Design review of a minibinder against a Leptospira PIN domain protein

The target is a PIN domain protein from Leptospira.

Target sequence: MASKKKVFLDSDVIIDFLYSRPEGFEYSAQVFNLIELGKIQGYISSLIIWNIFYLLKKFLGHKEALNKVKSLRILINIISVDDKIIDLALDSNIRDFEDSIQYHVAKREGIRIFLTRNKKDYPKHDLSILNCEEFIKSLR

Starting binder sequence: QNPFSLREMALKVPDEKERKLSARVHMRLAEKAGDKEEYEFYKELYENPEKAEEIYEKHKEEYEKKQ

The predicted pose of the binder on its target:
Amino acid sequence: MASKKKVFLDSDVIIDFLYSRPEGFEYSAQVFNLIELGKIQGYISSLIIWNIFYLLKKFLGHKEALNKVKSLRILINIISVDDKIIDLALDSNIRDFEDSIQYHVAKREGIRIFLTRNKKDYPKHDLSILNCEEFIKSLR
Amino acid sequence: QNPFSLREMALKVPDEKERKLSARVHMRLAEKAGDKEEYEFYKELYENPEKAEEIYEKHKEEYEKKQ
Repeated sequence: MASKKKVFLDSDVIIDFLYSRPEGFEYSAQVFNLIELGKIQGYISSLIIWNIFYLLKKFLGHKEALNKVKSLRILINIISVDDKIIDLALDSNIRDFEDSIQYHVAKREGIRIFLTRNKKDYPKHDLSILNCEEFIKSLR
Repeated sequence: QNPFSLREMALKVPDEKERKLSARVHMRLAEKAGDKEEYEFYKELYENPEKAEEIYEKHKEEYEKKQ
């Protein structure tokens, strides 16, 4: 196989792993394991990385939050959010504006697998919207 | 505000296999970032997931003595 699966990670998936949240930790940890081993490629938006830093700063302080974000940056590919993505998100039927940005950035970049715990927040006709358990089980 | 806030949450993972898998990912991330103390904590947790609380208290005590 010449190419690896590419997955977009919503914020809740990343936080589930980093904070060991019981709602999603079991399978988000397995997704992160596959990314670390290089078996799949993980993607997030530049908006997500900023939000993660902000949350981590409250628990770790500035220095340690930056170290953790630096680690994430080495592991995960970041997709830019530009004015065209903002325009698409503003014109979209997706209820939550932040969710609209994430959906449209993944779609434009051609990342067809979108991982989230909140599947009902997203349209399902253009992207495969899965939680981490569904994704892991699909790999057998 | 210290590195032990997230490490403490990892102790609440009840399954040792999940703890071991997560510790390996965190260990490799710390290695790539050059964070030696984080690396040593998660390396020990990866190798001895059943001793998670003991490992946490040991590293926390060492950290507090340096402050």

All structures and outcomes here are predictions, and none rests on a binding measurement.

The first design makes the binder changes L6->S, A10->E and R28->K, and is predicted to diminish binding relative to the starting sequence, which serves as the template. The template's L6 rests against target Y19 and L60, a nonpolar contact that serine probably cannot supply. The variant is not placed reliably on the target, so the cause stays uncertain.

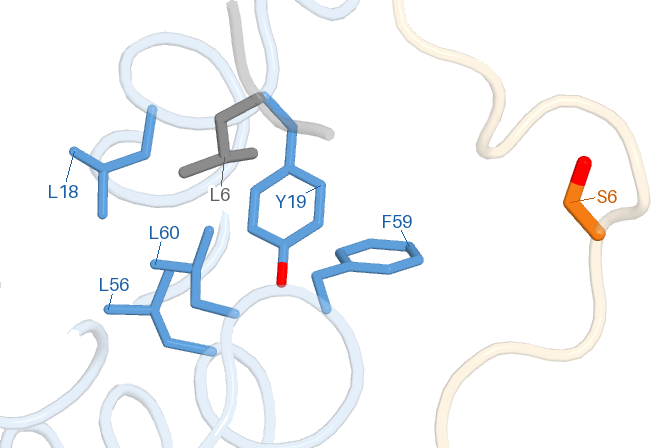
L6->S overlaid on the template pose near target Y19, F59 and L60, with the old side chain gray, the new one orange and target residues blue. In every panel, a dashed line is a polar contact in that particular model; the text counts only contacts that most of the models share.

Pairing H26->Y with K32->M is computed to be unfavorable. In the template's second helix, H26 meets target F17 and K32 meets target I74. No dependable complex emerges to show whether the larger ring or the lost charge matters more.

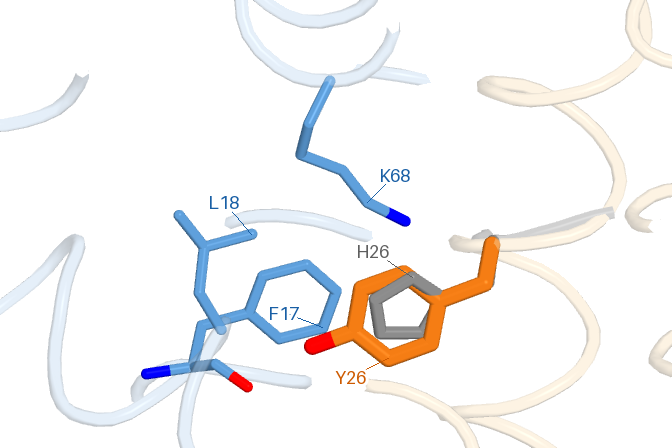
H26->Y overlaid on the template pose, with target F17, L18 and K68.

R28->H with E38->W is disfavored by the calculation. Binder R28 lies against target E36, while E38, in the third helix, forms a salt bridge with target K68. Tryptophan cannot keep that charge pair, a plausible cost, although the variant's position is unresolved.

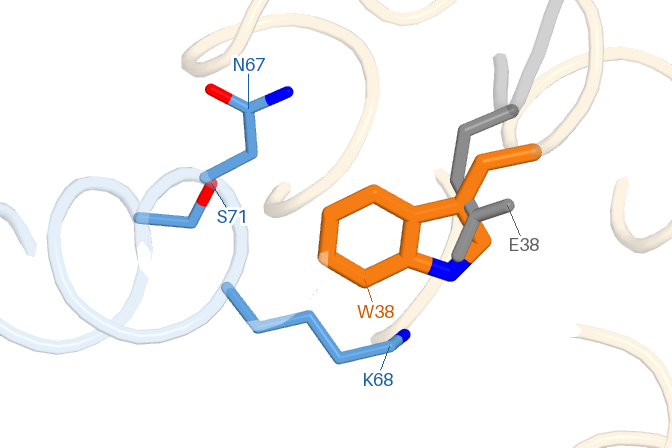
E38->W beside target N67, K68 and S71.

The design carrying N2->I and V25->T is predicted to diminish binding. Binder V25 sits among target F17, F32 and N33, and a threonine hydroxyl may suit those aromatic rings poorly. Without a trustworthy pose, this remains an inference, and the loop change could also contribute.

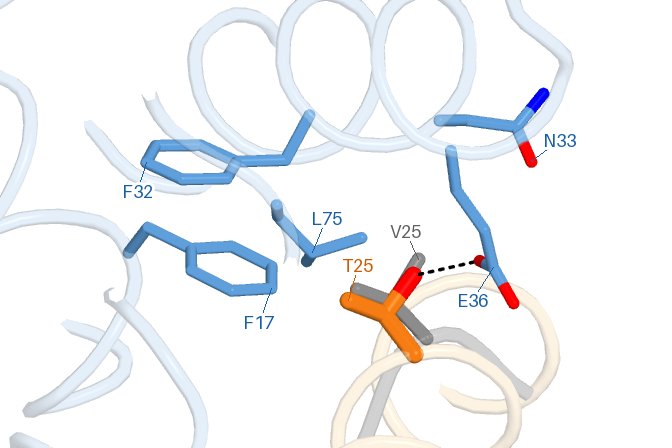
V25->T among target F17, F32 and N33.

Together, L6->V and A33->S are computed to be unfavorable. Valine shortens the side chain that reaches target Y19 and L60, while serine adds polarity opposite target S71. Lost reach is a possible explanation, but the new contacts cannot be assigned.

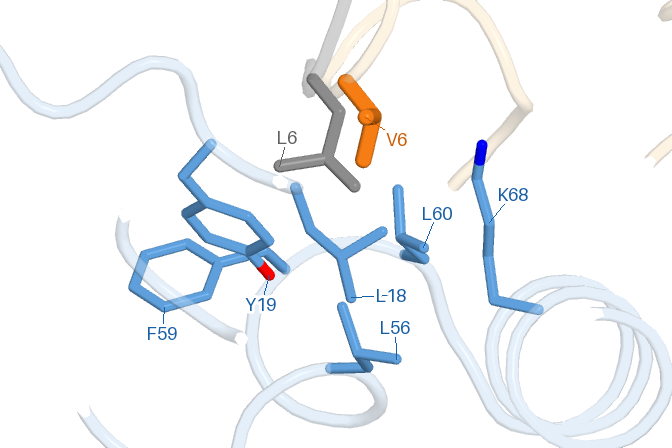
L6->V facing target Y19, F59 and L60.

The combination of M9->L and L29->M is predicted to boost binding greatly. Binder L9 retains the contacts with target Y19 and F59. M29 keeps target S71 and L75 and adds L72, suggesting that a longer, flexible chain fills this largely nonpolar patch better. Elsewhere, binder H26 gains a hydrogen bond to target K68, and binder S5 loses one to the backbone of target F59. Neither change is tested alone, and both enter the template.

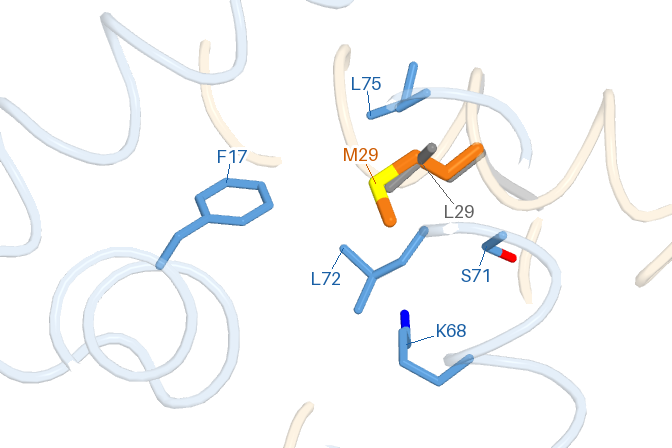
L29->M with target S71, L72 and L75.

On this new template, R24->H plus H26->N is disfavored by the calculation. Binder R24 hydrogen-bonds to target N33, pairs with target E36 and touches target L37, whereas the shorter histidine only grazes the first two. Binder N26 keeps the bond to target K68 but loses target F17. Both replacements appear to sacrifice useful reach or surface.

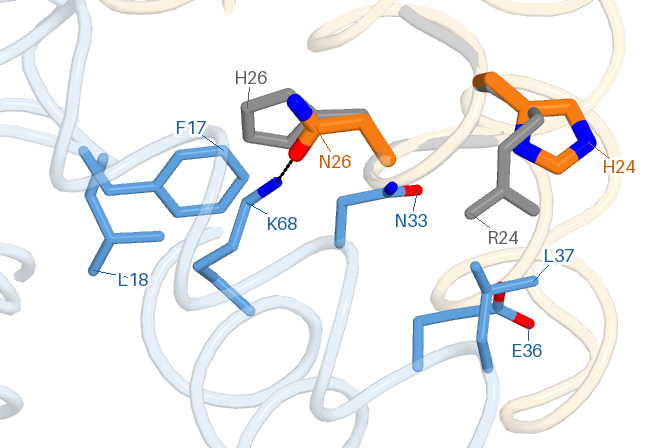
R24->H and H26->N with target F17, N33, E36 and K68.

Introducing N2->Y, L21->Y and M29->Q is computed to be strongly unfavorable. Glutamine puts a polar amide where methionine meets target L72 and L75, and tyrosine adds bulk where leucine fits against target A29, Q30 and N33. Either could hurt, but no credible pose is available to tell.

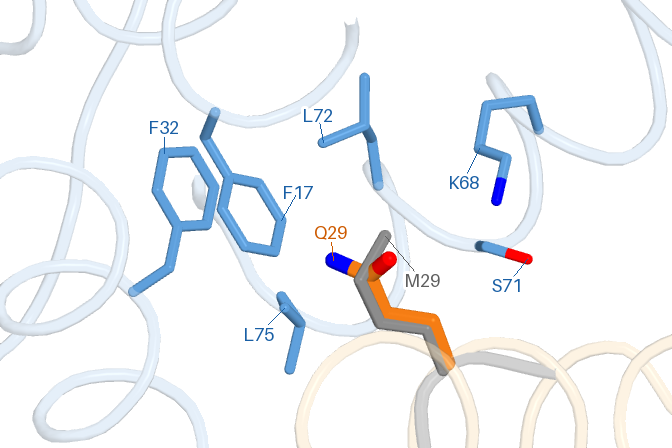
M29->Q overlaid on the template pose near target S71, L72 and L75.

With L6->M and A10->Q, binding is predicted to diminish sharply. Binder M6 still touches target F59 and L60 but loses Y19, and Q10, like the alanine, hardly reaches target S20. The bond from binder H26 to target K68 also disappears. Leucine's branched shape may matter at position 6 as much as its hydrophobicity.

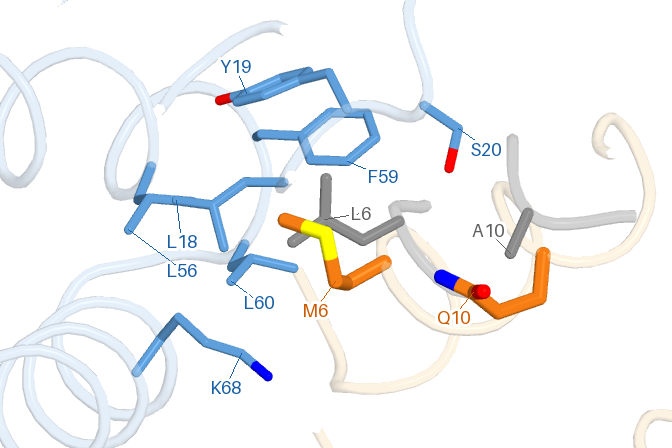
L6->M and A10->Q with target Y19, S20, F59 and L60.

A design combining Q1->M and L6->V is heavily disfavored by the calculation. Binder M1 extends the terminal contact from target G61 to K58, F59 and L60, and binder S5 regains its bond to the target backbone. However, V6 loses target Y19 and F59, and binder L9 also loses F59. Extra contact at the terminus apparently cannot replace the first helix's packing on these rings.

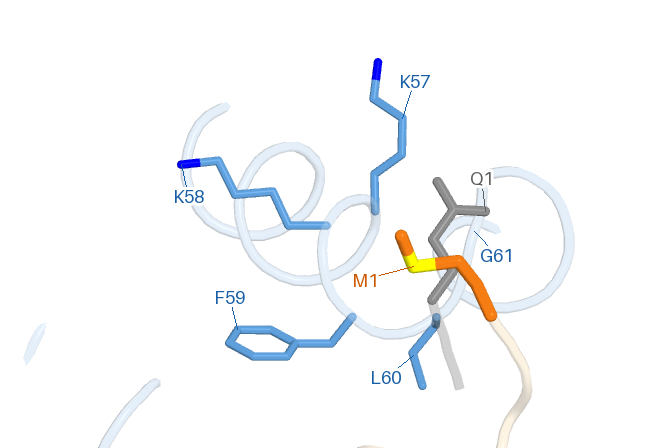
Q1->M alongside target K58, F59, L60 and G61.

Q1->T together with H26->Y is predicted to diminish binding greatly. Binder T1 keeps the contact with target G61. Y26 lies against target F17 and L18 and hydrogen-bonds to their backbone, but gives up the bond to target K68. These contacts do not readily explain so large a decline.

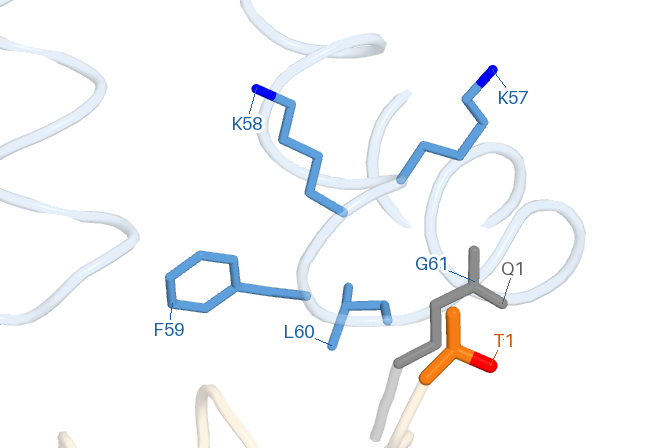
Q1->T near target F59, L60 and G61.

The set L6->P, H26->Q and A30->V is computed to be highly unfavorable. Proline removes the leucine that meets target Y19, F59 and L60 and may distort the first helix, while glutamine removes the ring next to target F17. The binder's placement is too uncertain to confirm either effect.

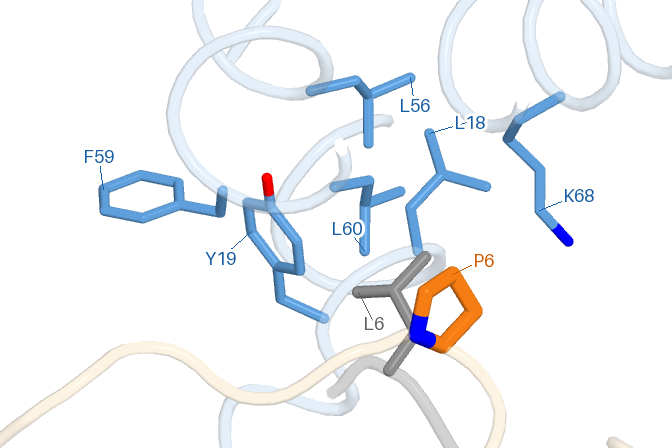
L6->P opposite target Y19, F59 and L60.

Q1->H with K32->E is disfavored by the calculation. Binder H1 adds contacts with target K58 and L60 and a hydrogen bond to the backbone of target G61. Binder E32 still touches target I74, but the lysine's salt bridge to target E36 is gone. Placing an acid near another acid may outweigh the terminal gains.

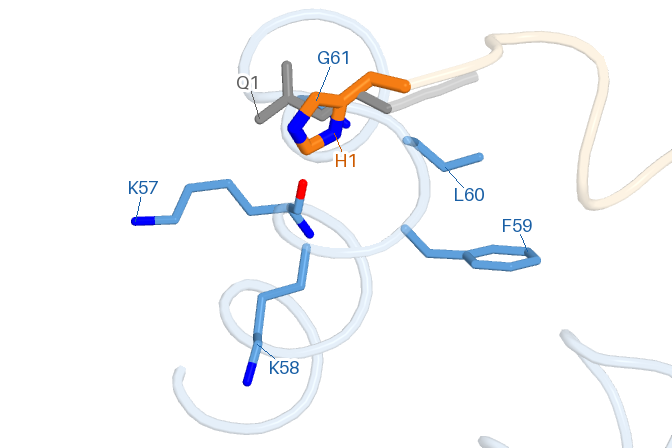
Q1->H beside target K58, L60 and G61.

Making N2->S and E18->L is predicted to boost binding. Binder E18 lies close to the like charge of target E26; leucine removes that pairing and touches both F25 and E26 on the target. This relief plausibly offsets the loss of two hydrogen bonds, from the backbone at position 2 to target F59 and from binder H26 to target K68. Both changes are carried forward.

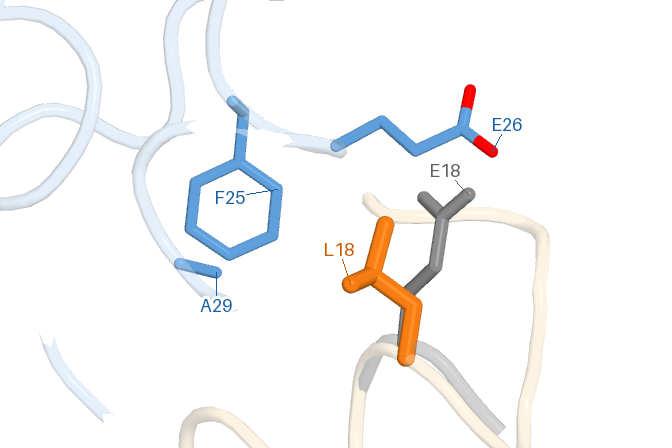
E18->L with target F25, E26 and A29.

Adding S5->P and A10->K is computed to be roughly neutral, and the template stays as it is. Binder P5 touches target L60 as well as F59, and K10 hydrogen-bonds to target S20 and the backbone of target L18. Binder S2 gains a backbone bond to target L60, while A33 loses touch with target K70. Why the added bonds bring no net benefit is unclear.

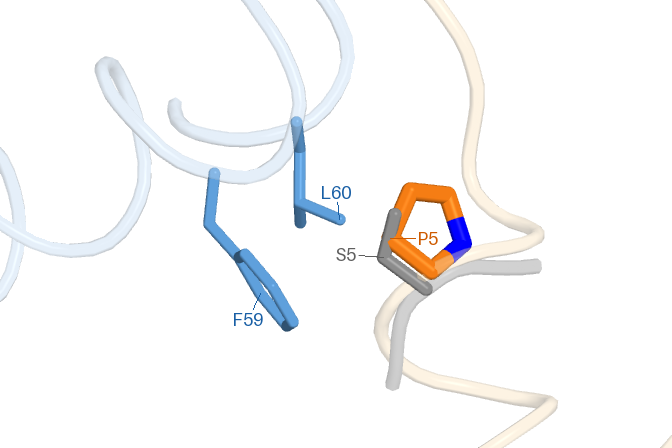
S5->P next to target F59 and L60.

The design with S5->A, A10->L and E38->D is favored by the calculation. Binder A5 keeps target F59, and D38 preserves the salt bridge to target K68. L10 reaches target F25, where alanine only skims target S20. The hydrogen bonds to target F59 and K68 return, and binder L6 also meets K68. Better cover of the F25 ring may contribute, though no change is isolated. All three join the template.

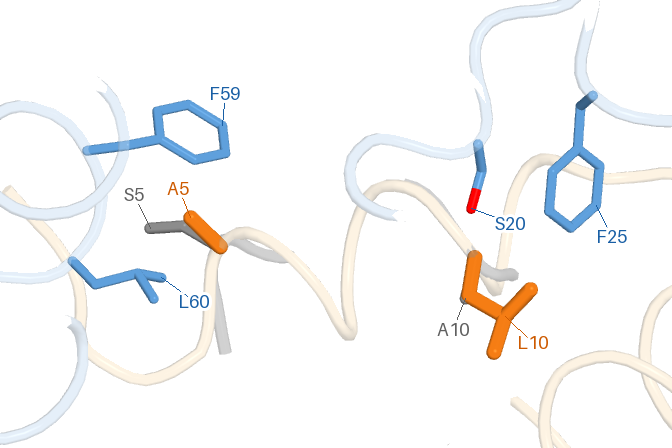
S5->A and A10->L with target S20, F25, F59 and L60.

Combining S22->T, R24->I and A33->M is predicted to diminish binding severely. Binder T22 adds target F17, and M33 spreads from target S71 to N67, K70 and I74. Yet I24 forfeits the arginine's links to target N33, E36 and L37, binder M29 loses target L72, and S2 loses its backbone bond. As with histidine at position 24, the missing polar network is a likely cost.

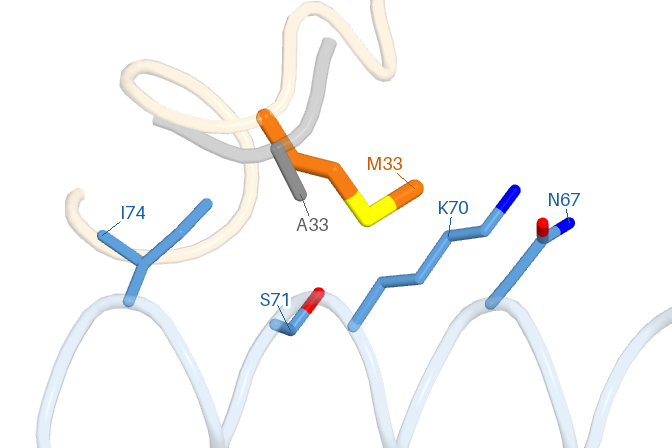
A33->M among target N67, K70, S71 and I74.

The best design overall carries N2->S, S5->A, M9->L, A10->L, E18->L, L29->M and E38->D. Together these are predicted to boost binding greatly over the start, with a confidently modelled interface.

Final binder sequence: QSPFALRELLLKVPDEKLRKLSARVHMRMAEKAGDKEDYEFYKELYENPEKAEEIYEKHKEEYEKKQ

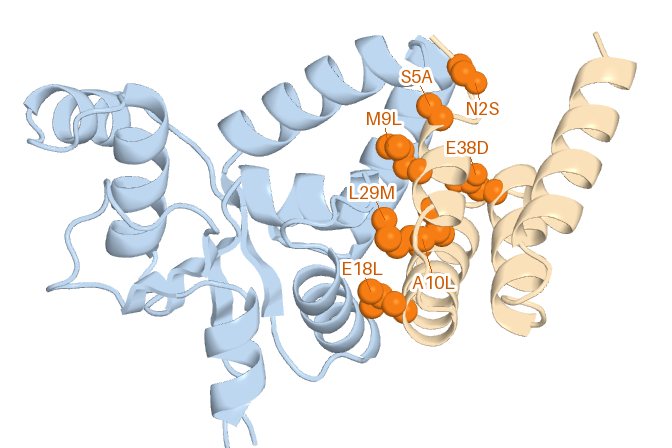
The final complex, with the target pale blue, the binder pale orange and side chains that differ from the start as orange spheres.

The predictions favor aliphatic side chains over this target's aromatic and nonpolar patches. In the binder's first helix, L6 and L9 cover target Y19 and F59, and L10 meets target F25. In the second, L21 lies against target A29, V25 against target F17 and F32, and M29 against target L72 and L75. Around this core, the favored binder residues are R24 for target N33 and E36, K32 for target E36, H26 for target F17 and K68, an acid at position 38 for target K68, and an uncharged leucine at position 18 beside target E26.

Every design that replaces binder L6, R24 or H26 is computed to fare worse, though always alongside other changes. The predictions also argue against acids facing target E26 or E36, polar replacements at binder positions 25 and 29, and trading central contacts for extra ones at the binder's terminus.